Nanobody side chains against a YdhG-like protein from Arthrobacter

The starting design is a nanobody of 121 residues that sits against helices and an adjoining loop of a YdhG-like domain-containing protein from Arthrobacter. Nothing here comes from a binding experiment: every structure and outcome is computed.

Target sequence: MNEPSPAVDTLLERSDHPLRTTIMFLRTSILALPLPLGEHVKWNAPSYTHEGEDRVTFNLRPVDRVQLVLHRGAAVRDDVGTFVFADPSGLLAPITADRGTVGFTDLDDARAKQERFDALLLAWLQA

Starting nanobody: QVQLVETGGGLVQPGGSLRLSCAASGFTFSDYVMGWARQVPGKGLEWVSYIFPSGITVYQDSVKGRFTISRDNAKSTVYLQMNSLKPEDTAVYYCATFRLNYDSRSIFLSWGQGTQVTVSS

Here is the predicted structure of the unmutated complex.
Amino acid sequence: MNEPSPAVDTLLERSDHPLRTTIMFLRTSILALPLPLGEHVKWNAPSYTHEGEDRVTFNLRPVDRVQLVLHRGAAVRDDVGTFVFADPSGLLAPITADRGTVGFTDLDDARAKQERFDALLLAWLQA
Amino acid sequence: QVQLVETGGGLVQPGGSLRLSCAASGFTFSDYVMGWARQVPGKGLEWVSYIFPSGITVYQDSVKGRFTISRDNAKSTVYLQMNSLKPEDTAVYYCATFRLNYDSRSIFLSWGQGTQVTVSS
Repeated sequence: MNEPSPAVDTLLERSDHPLRTTIMFLRTSILALPLPLGEHVKWNAPSYTHEGEDRVTFNLRPVDRVQLVLHRGAAVRDDVGTFVFADPSGLLAPITADRGTVGFTDLDDARAKQERFDALLLAWLQA
Repeated sequence: QVQLVETGGGLVQPGGSLRLSCAASGFTFSDYVMGWARQVPGKGLEWVSYIFPSGITVYQDSVKGRFTISRDNAKSTVYLQMNSLKPEDTAVYYCATFRLNYDSRSIFLSWGQGTQVTVSS
């Protein structure tokens, strides 16, 4: 079981985001994945590390949806030109070869997409 | 109670094939993610493949194109077809199941006893 960060607890307790319940649901889904993950605050949002690198980060700026960014950290990796990711879920909106977003409009939407979200993250974190 | 029983391991030459089976009981099989993990000598436990209730599959990059996970809900059985086997595939392979319980914020995770796969000349 991955451990929640007290800093993220504090960030979310102070948040007035209209979709806080959806954010909390998605946080629980991420922490429940059967892979080692770290949780911390980065870029003023919950961010999740795998093997020491940030890979999944909430974007809390939109108030009409909850967005997550799937990425490989801030630094350009030396294999970026040959990196290929095939999304098994259909949820990922690609930005670049190694960066994309996933969005959820409300809690019902997050519940309906739950299995696909789990599949996406498991595939992403092992890519 | 929950039981996962793996079969199909053995000794095989490089380039050969094996099919692993995992018979499951004690839970509603069709509701659960099924998967295979392996303990490679000198490394930690690593996930190999998952298959979701919807049929979505996920593979570790090193096995894509060589391994195929499948499930038969009527027989409560998950399979791993392993083709083009390499010495680095040598490991104890474990069947696993999990389901996330979002209402209680907990995960259910259970493992089989494991089956040895050895790829060697």

Numbering is sequential along each chain, not by an antibody scheme. The nanobody's CDR2 lies along the target helix running from R111 to Q126. Binder Y50 touches target L122, F52 covers E115, D118, A119 and L122, and S54 hydrogen-bonds to E115, while I56 and V58 flank A119. Binder W47, in the framework, and F98 and I107, in CDR3, gather around the target's P34. Also in CDR3, L100 meets target A32, R105 meets T28, and Y102 rests against F25 and Q114 while hydrogen-bonding to D118. Each trial changes the binder and is compared with the running best, initially this design.

Trial 1 combines F52L and Y102T, and it ranks far lower. The variant has no reliable placement, so its new contacts are unknown. Both changes remove rings that lay against the target, and threonine is probably too short to reach D118 as tyrosine did, but their effects cannot be separated here.

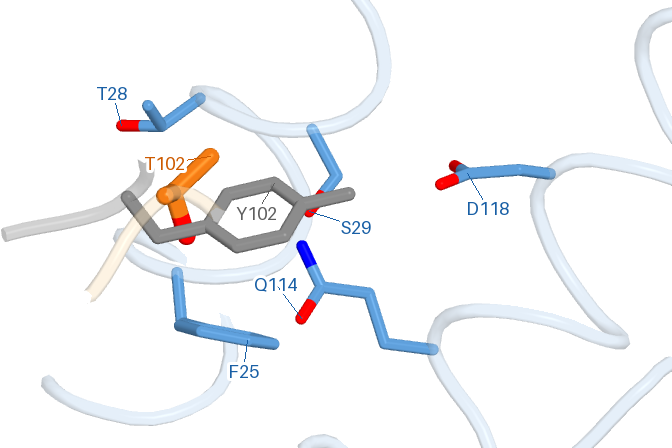
Y102T near target F25, Q114 and D118, with the old side chain gray, the new one orange and target residues blue. Only one of the repeated predictions is pictured each time, with dashes for its possible hydrogen bonds; the text goes by what most predictions agree on, which may be fewer bonds.

Trial 2, Y102W with S106I, underperforms badly in silico. Tryptophan is bulkier than tyrosine and lacks its hydroxyl, while binder S106 had no steady target contact to lose. With the complex left uncertain, either change could be responsible.

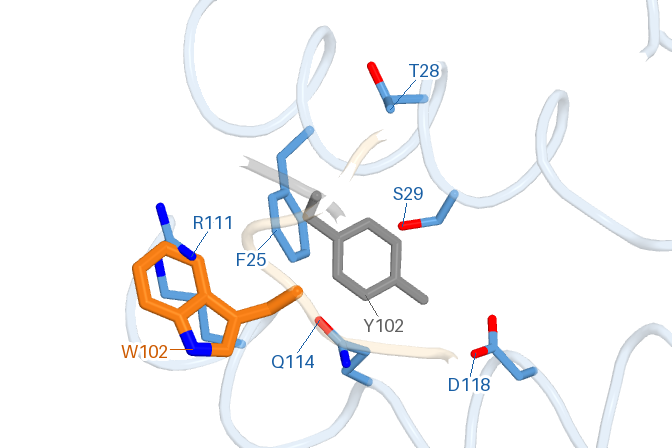
Y102W, laid onto the earlier pose, near target F25, Q114 and D118.

In trial 3, V58F and I107V bring a large predicted loss, and no dependable arrangement emerges. Binder V58 sat against target A119 and A123, where a ring may not fit. Shortening I107 could also weaken its contact with target M1 and P34.

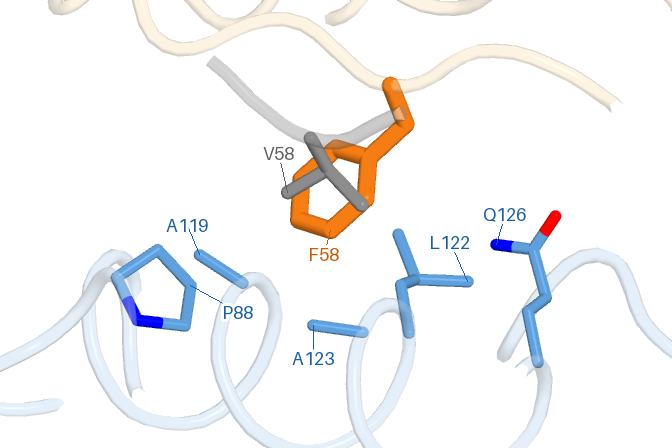
V58F near target A119, L122 and A123.

Trial 4 makes the single change I56R and is predicted to bind much worse. The isoleucine lay against target R116 and A119. The arginine's position is unresolved, but a long, positive side chain beside R116 plausibly brings both crowding and repulsion.

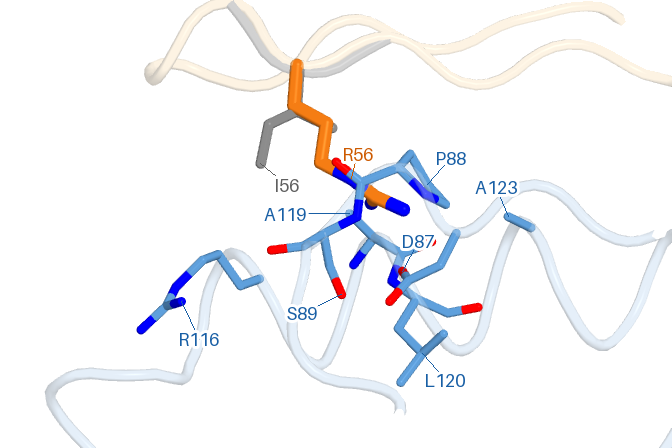
I56R, laid onto the earlier pose, near target P88, R116 and A119.

Trial 5 pairs Y50H with F52Y and ranks about level with the running best, which stays. Binder H50 touches target P34 instead of L122. Y52 keeps E115 and D118, adding a hydrogen bond to the latter, but leaves A119 and L122. Elsewhere, binder W47 picks up L122, I56 reaches E115, and the Y59 backbone bonds to Q126. W47 loses its bond to the P34 backbone, S54 loses its backbone bond to E115, and V58 leaves A123. The gains and losses appear to cancel.

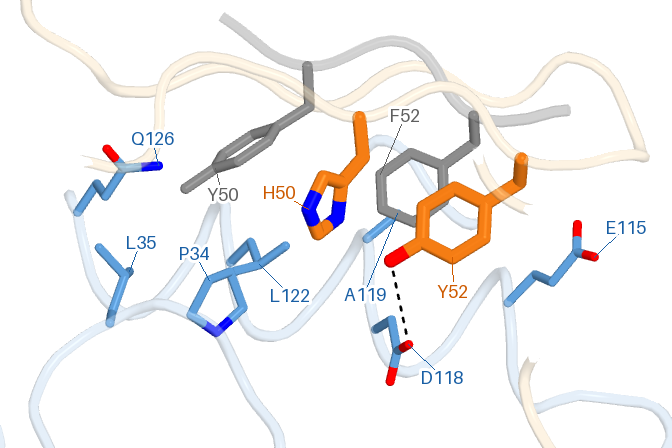
Y50H and F52Y near target P34, E115, D118 and L122.

With F52Y and S54R, trial 6 comes out far behind in the prediction and yields no trustworthy complex. Since tyrosine at 52 was tolerated alongside H50, suspicion falls on S54R, although it is not isolated. Arginine complements the charge of target E115, but may be too long for the spot where serine bonded to it.

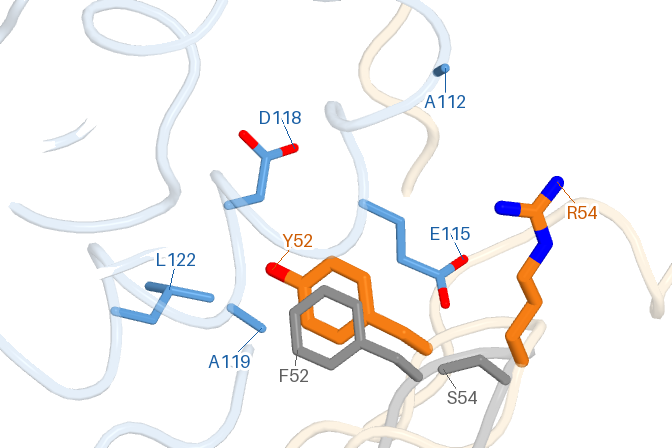
F52Y and S54R near target E115, D118 and A119.

Trial 7, S54D alone, also ranks far lower, without a settled binding mode. Serine hydrogen-bonded to target E115 through both side chain and backbone. Aspartate cannot normally donate a side-chain hydrogen bond, and its negative charge would be expected to repel the glutamate.

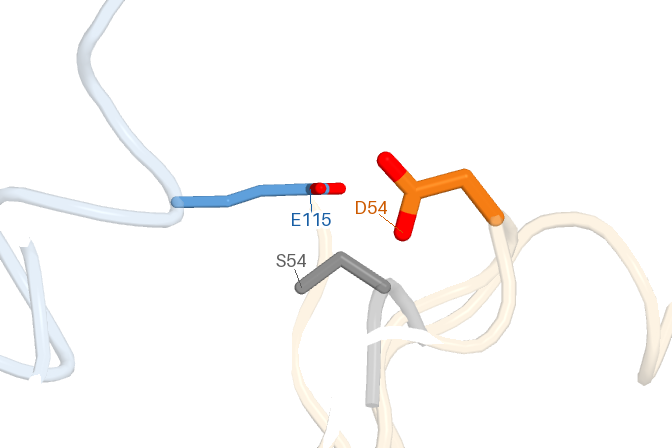
S54D beside target E115.

Trial 8 introduces Y50G, for a large predicted loss. The model cannot place this variant with confidence. Deleting the ring that touched target L122 probably leaves a gap, and glycine may also loosen the binder's own strand.

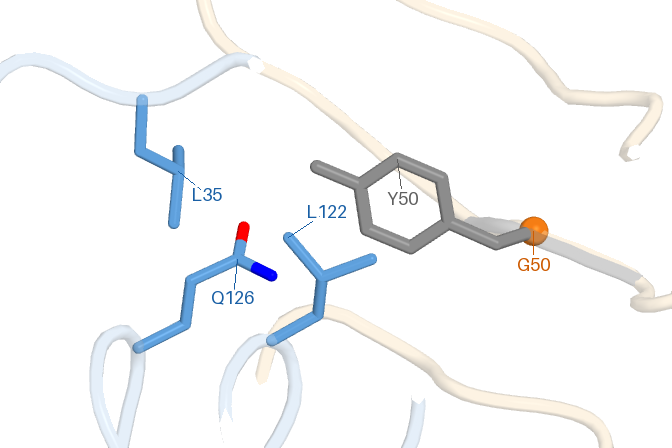
Y50G, laid onto the earlier pose, near target L35, L122 and Q126.

Trial 9 tries Y50R and underperforms by a wide margin in silico, again with no clear docking. Arginine has ample bulk, so size alone seems insufficient. A flexible, charged chain is likely a poor partner for the target's nonpolar L122.

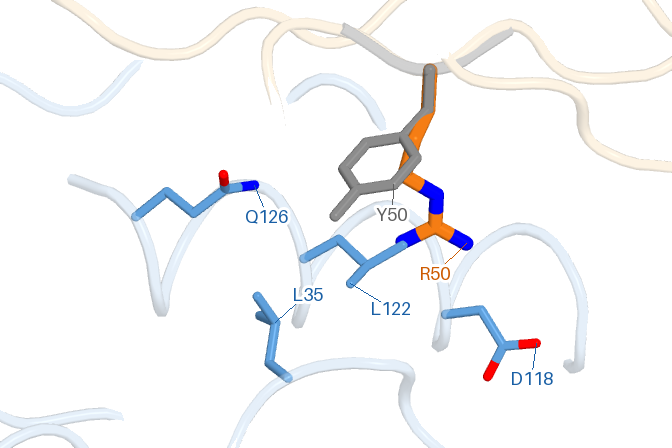
Y50R, laid onto the earlier pose, near target L35, D118 and L122.

Trial 10 takes F52L by itself and is predicted to bind worse. Leucine still touches target E115 and A119 but no longer D118 or L122, and binder I107 loses M1. The broad ring apparently spans more of the helix. This decline is milder than in trial 1, suggesting that Y102T added to the loss there.

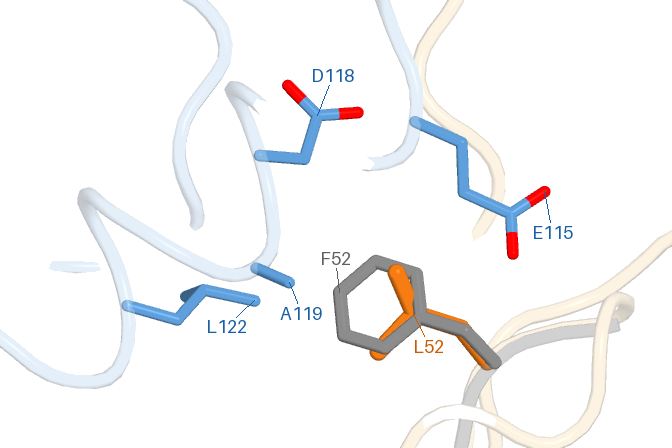
F52L near target E115, D118, A119 and L122.

In trial 11, F52V with S54F ranks far lower, and its placement is unreliable. Valine is smaller still than leucine, and phenylalanine at 54 removes the hydroxyl that bonded to target E115. Either could contribute.

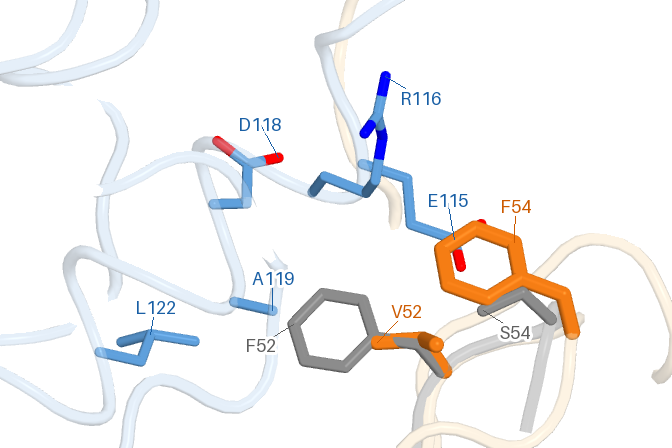
F52V and S54F, laid onto the earlier pose, near target E115, D118 and A119.

Trial 12 combines L100R and D103R and comes out ahead in the prediction, becoming the running best. Where leucine touched target A32, R100 lies along S29 and Q114, hydrogen-bonds to the S29 backbone and forms a salt bridge with D118. Binder D103 only grazed target R111, and R103 has no steady contact. Binder Y102 loses F25, and I107 loses M1. The link that R100 makes between two target helices is the likeliest explanation, though neither change is tested alone.

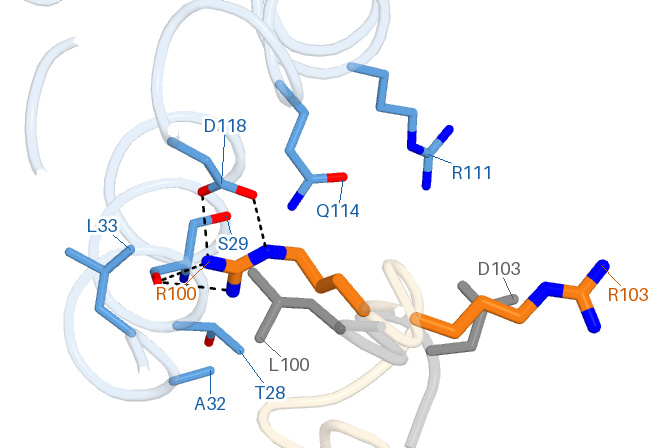
L100R and D103R near target S29, A32, R111, Q114 and D118.

Trial 13 adds Y50Q to this design and is predicted to bind far worse. No convincing complex results. Glutamine is uncharged but polar and flexible, which strengthens the inference that target L122 is best met by a ring.

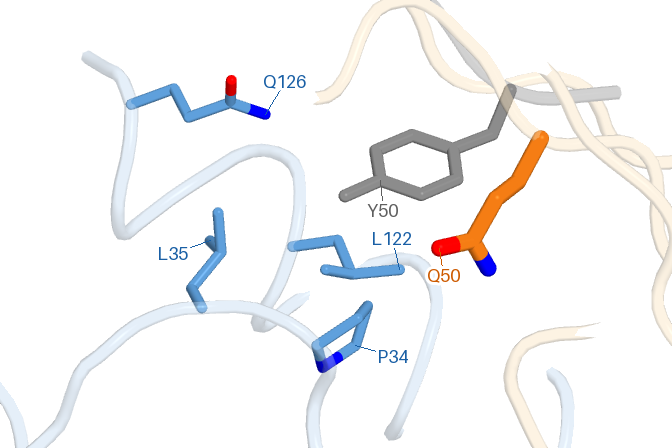
Y50Q near target P34, L35 and L122.

Trial 14, R105G, outperforms the running best in silico and replaces it. The arginine lay against target T28 and L31, whereas glycine only brushes F25, T28, S29, A32 and Q114. The backbone of binder R103 now hydrogen-bonds to target R111. Removing the long side chain may let CDR3 settle differently, in a way worth more than the contacts it gave up.

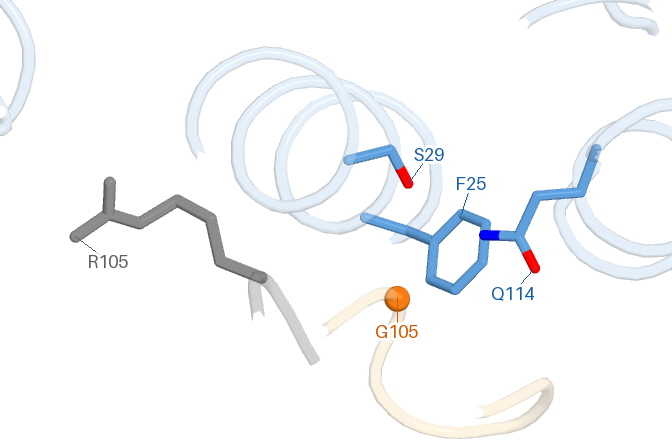
R105G near target F25, S29 and Q114, with the old binder laid onto the new pose.

Trial 15 makes Y50F, a predicted gain that is carried forward. Both rings touch target L122, so the contacts do not explain the difference. Perhaps dropping the hydroxyl avoids burying a polar group that has no partner.

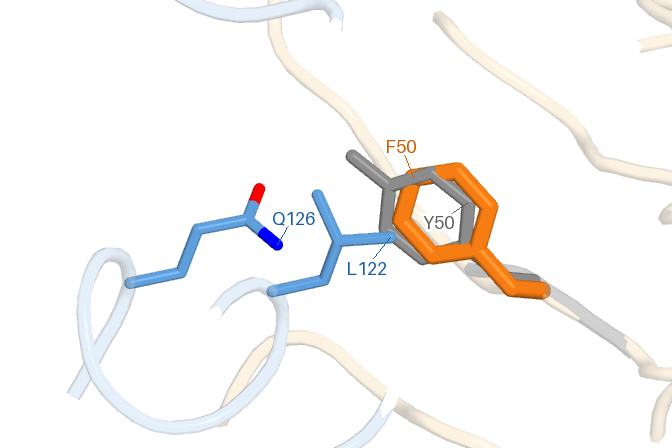
Y50F near target L122 and Q126.

The overall best design carries Y50F, L100R, D103R and R105G. It ranks far higher than the start, and its predicted interface is confident.

Final nanobody: QVQLVETGGGLVQPGGSLRLSCAASGFTFSDYVMGWARQVPGKGLEWVSFIFPSGITVYQDSVKGRFTISRDNAKSTVYLQMNSLKPEDTAVYYCATFRRNYRSGSIFLSWGQGTQVTVSS

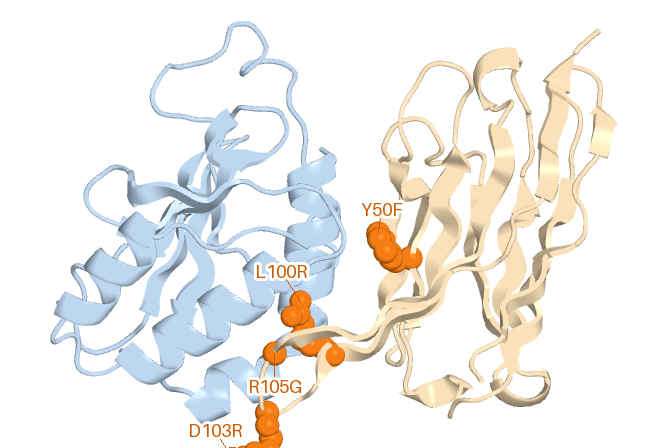
The whole final complex, with the target pale blue, the binder pale orange and side chains that differ from the start as orange spheres.

Against this target, the predictions favor aromatic rings at binder positions 50 and 52: phenylalanine against L122, and another across E115, D118 and A119. Histidine and tyrosine, respectively, are tolerated as a pair. Position 54 suits a small hydrogen-bond donor facing E115. The final design keeps branched nonpolar residues at 56, now touching target P88, and at 58, against A119, L122 and A123. Binder W47, F98 and I107 surround target P34, although none is varied alone.

In CDR3, the predictions favor glycine at 105 and arginine at 100, reaching the target's S29 backbone and D118, in company with R103. Binder Y102 and R103 both end up bonding to target R111 through their backbones. R103 also sits close to that like charge, so its side chain is of uncertain value. The changes to avoid, by these predictions, are glycine or a flexible polar chain at 50, a smaller aliphatic residue at 52, an acid at 54 and arginine at 56. Bulky residues at 54 or 58 and replacements for Y102 are also suspect, though they appear only in paired changes.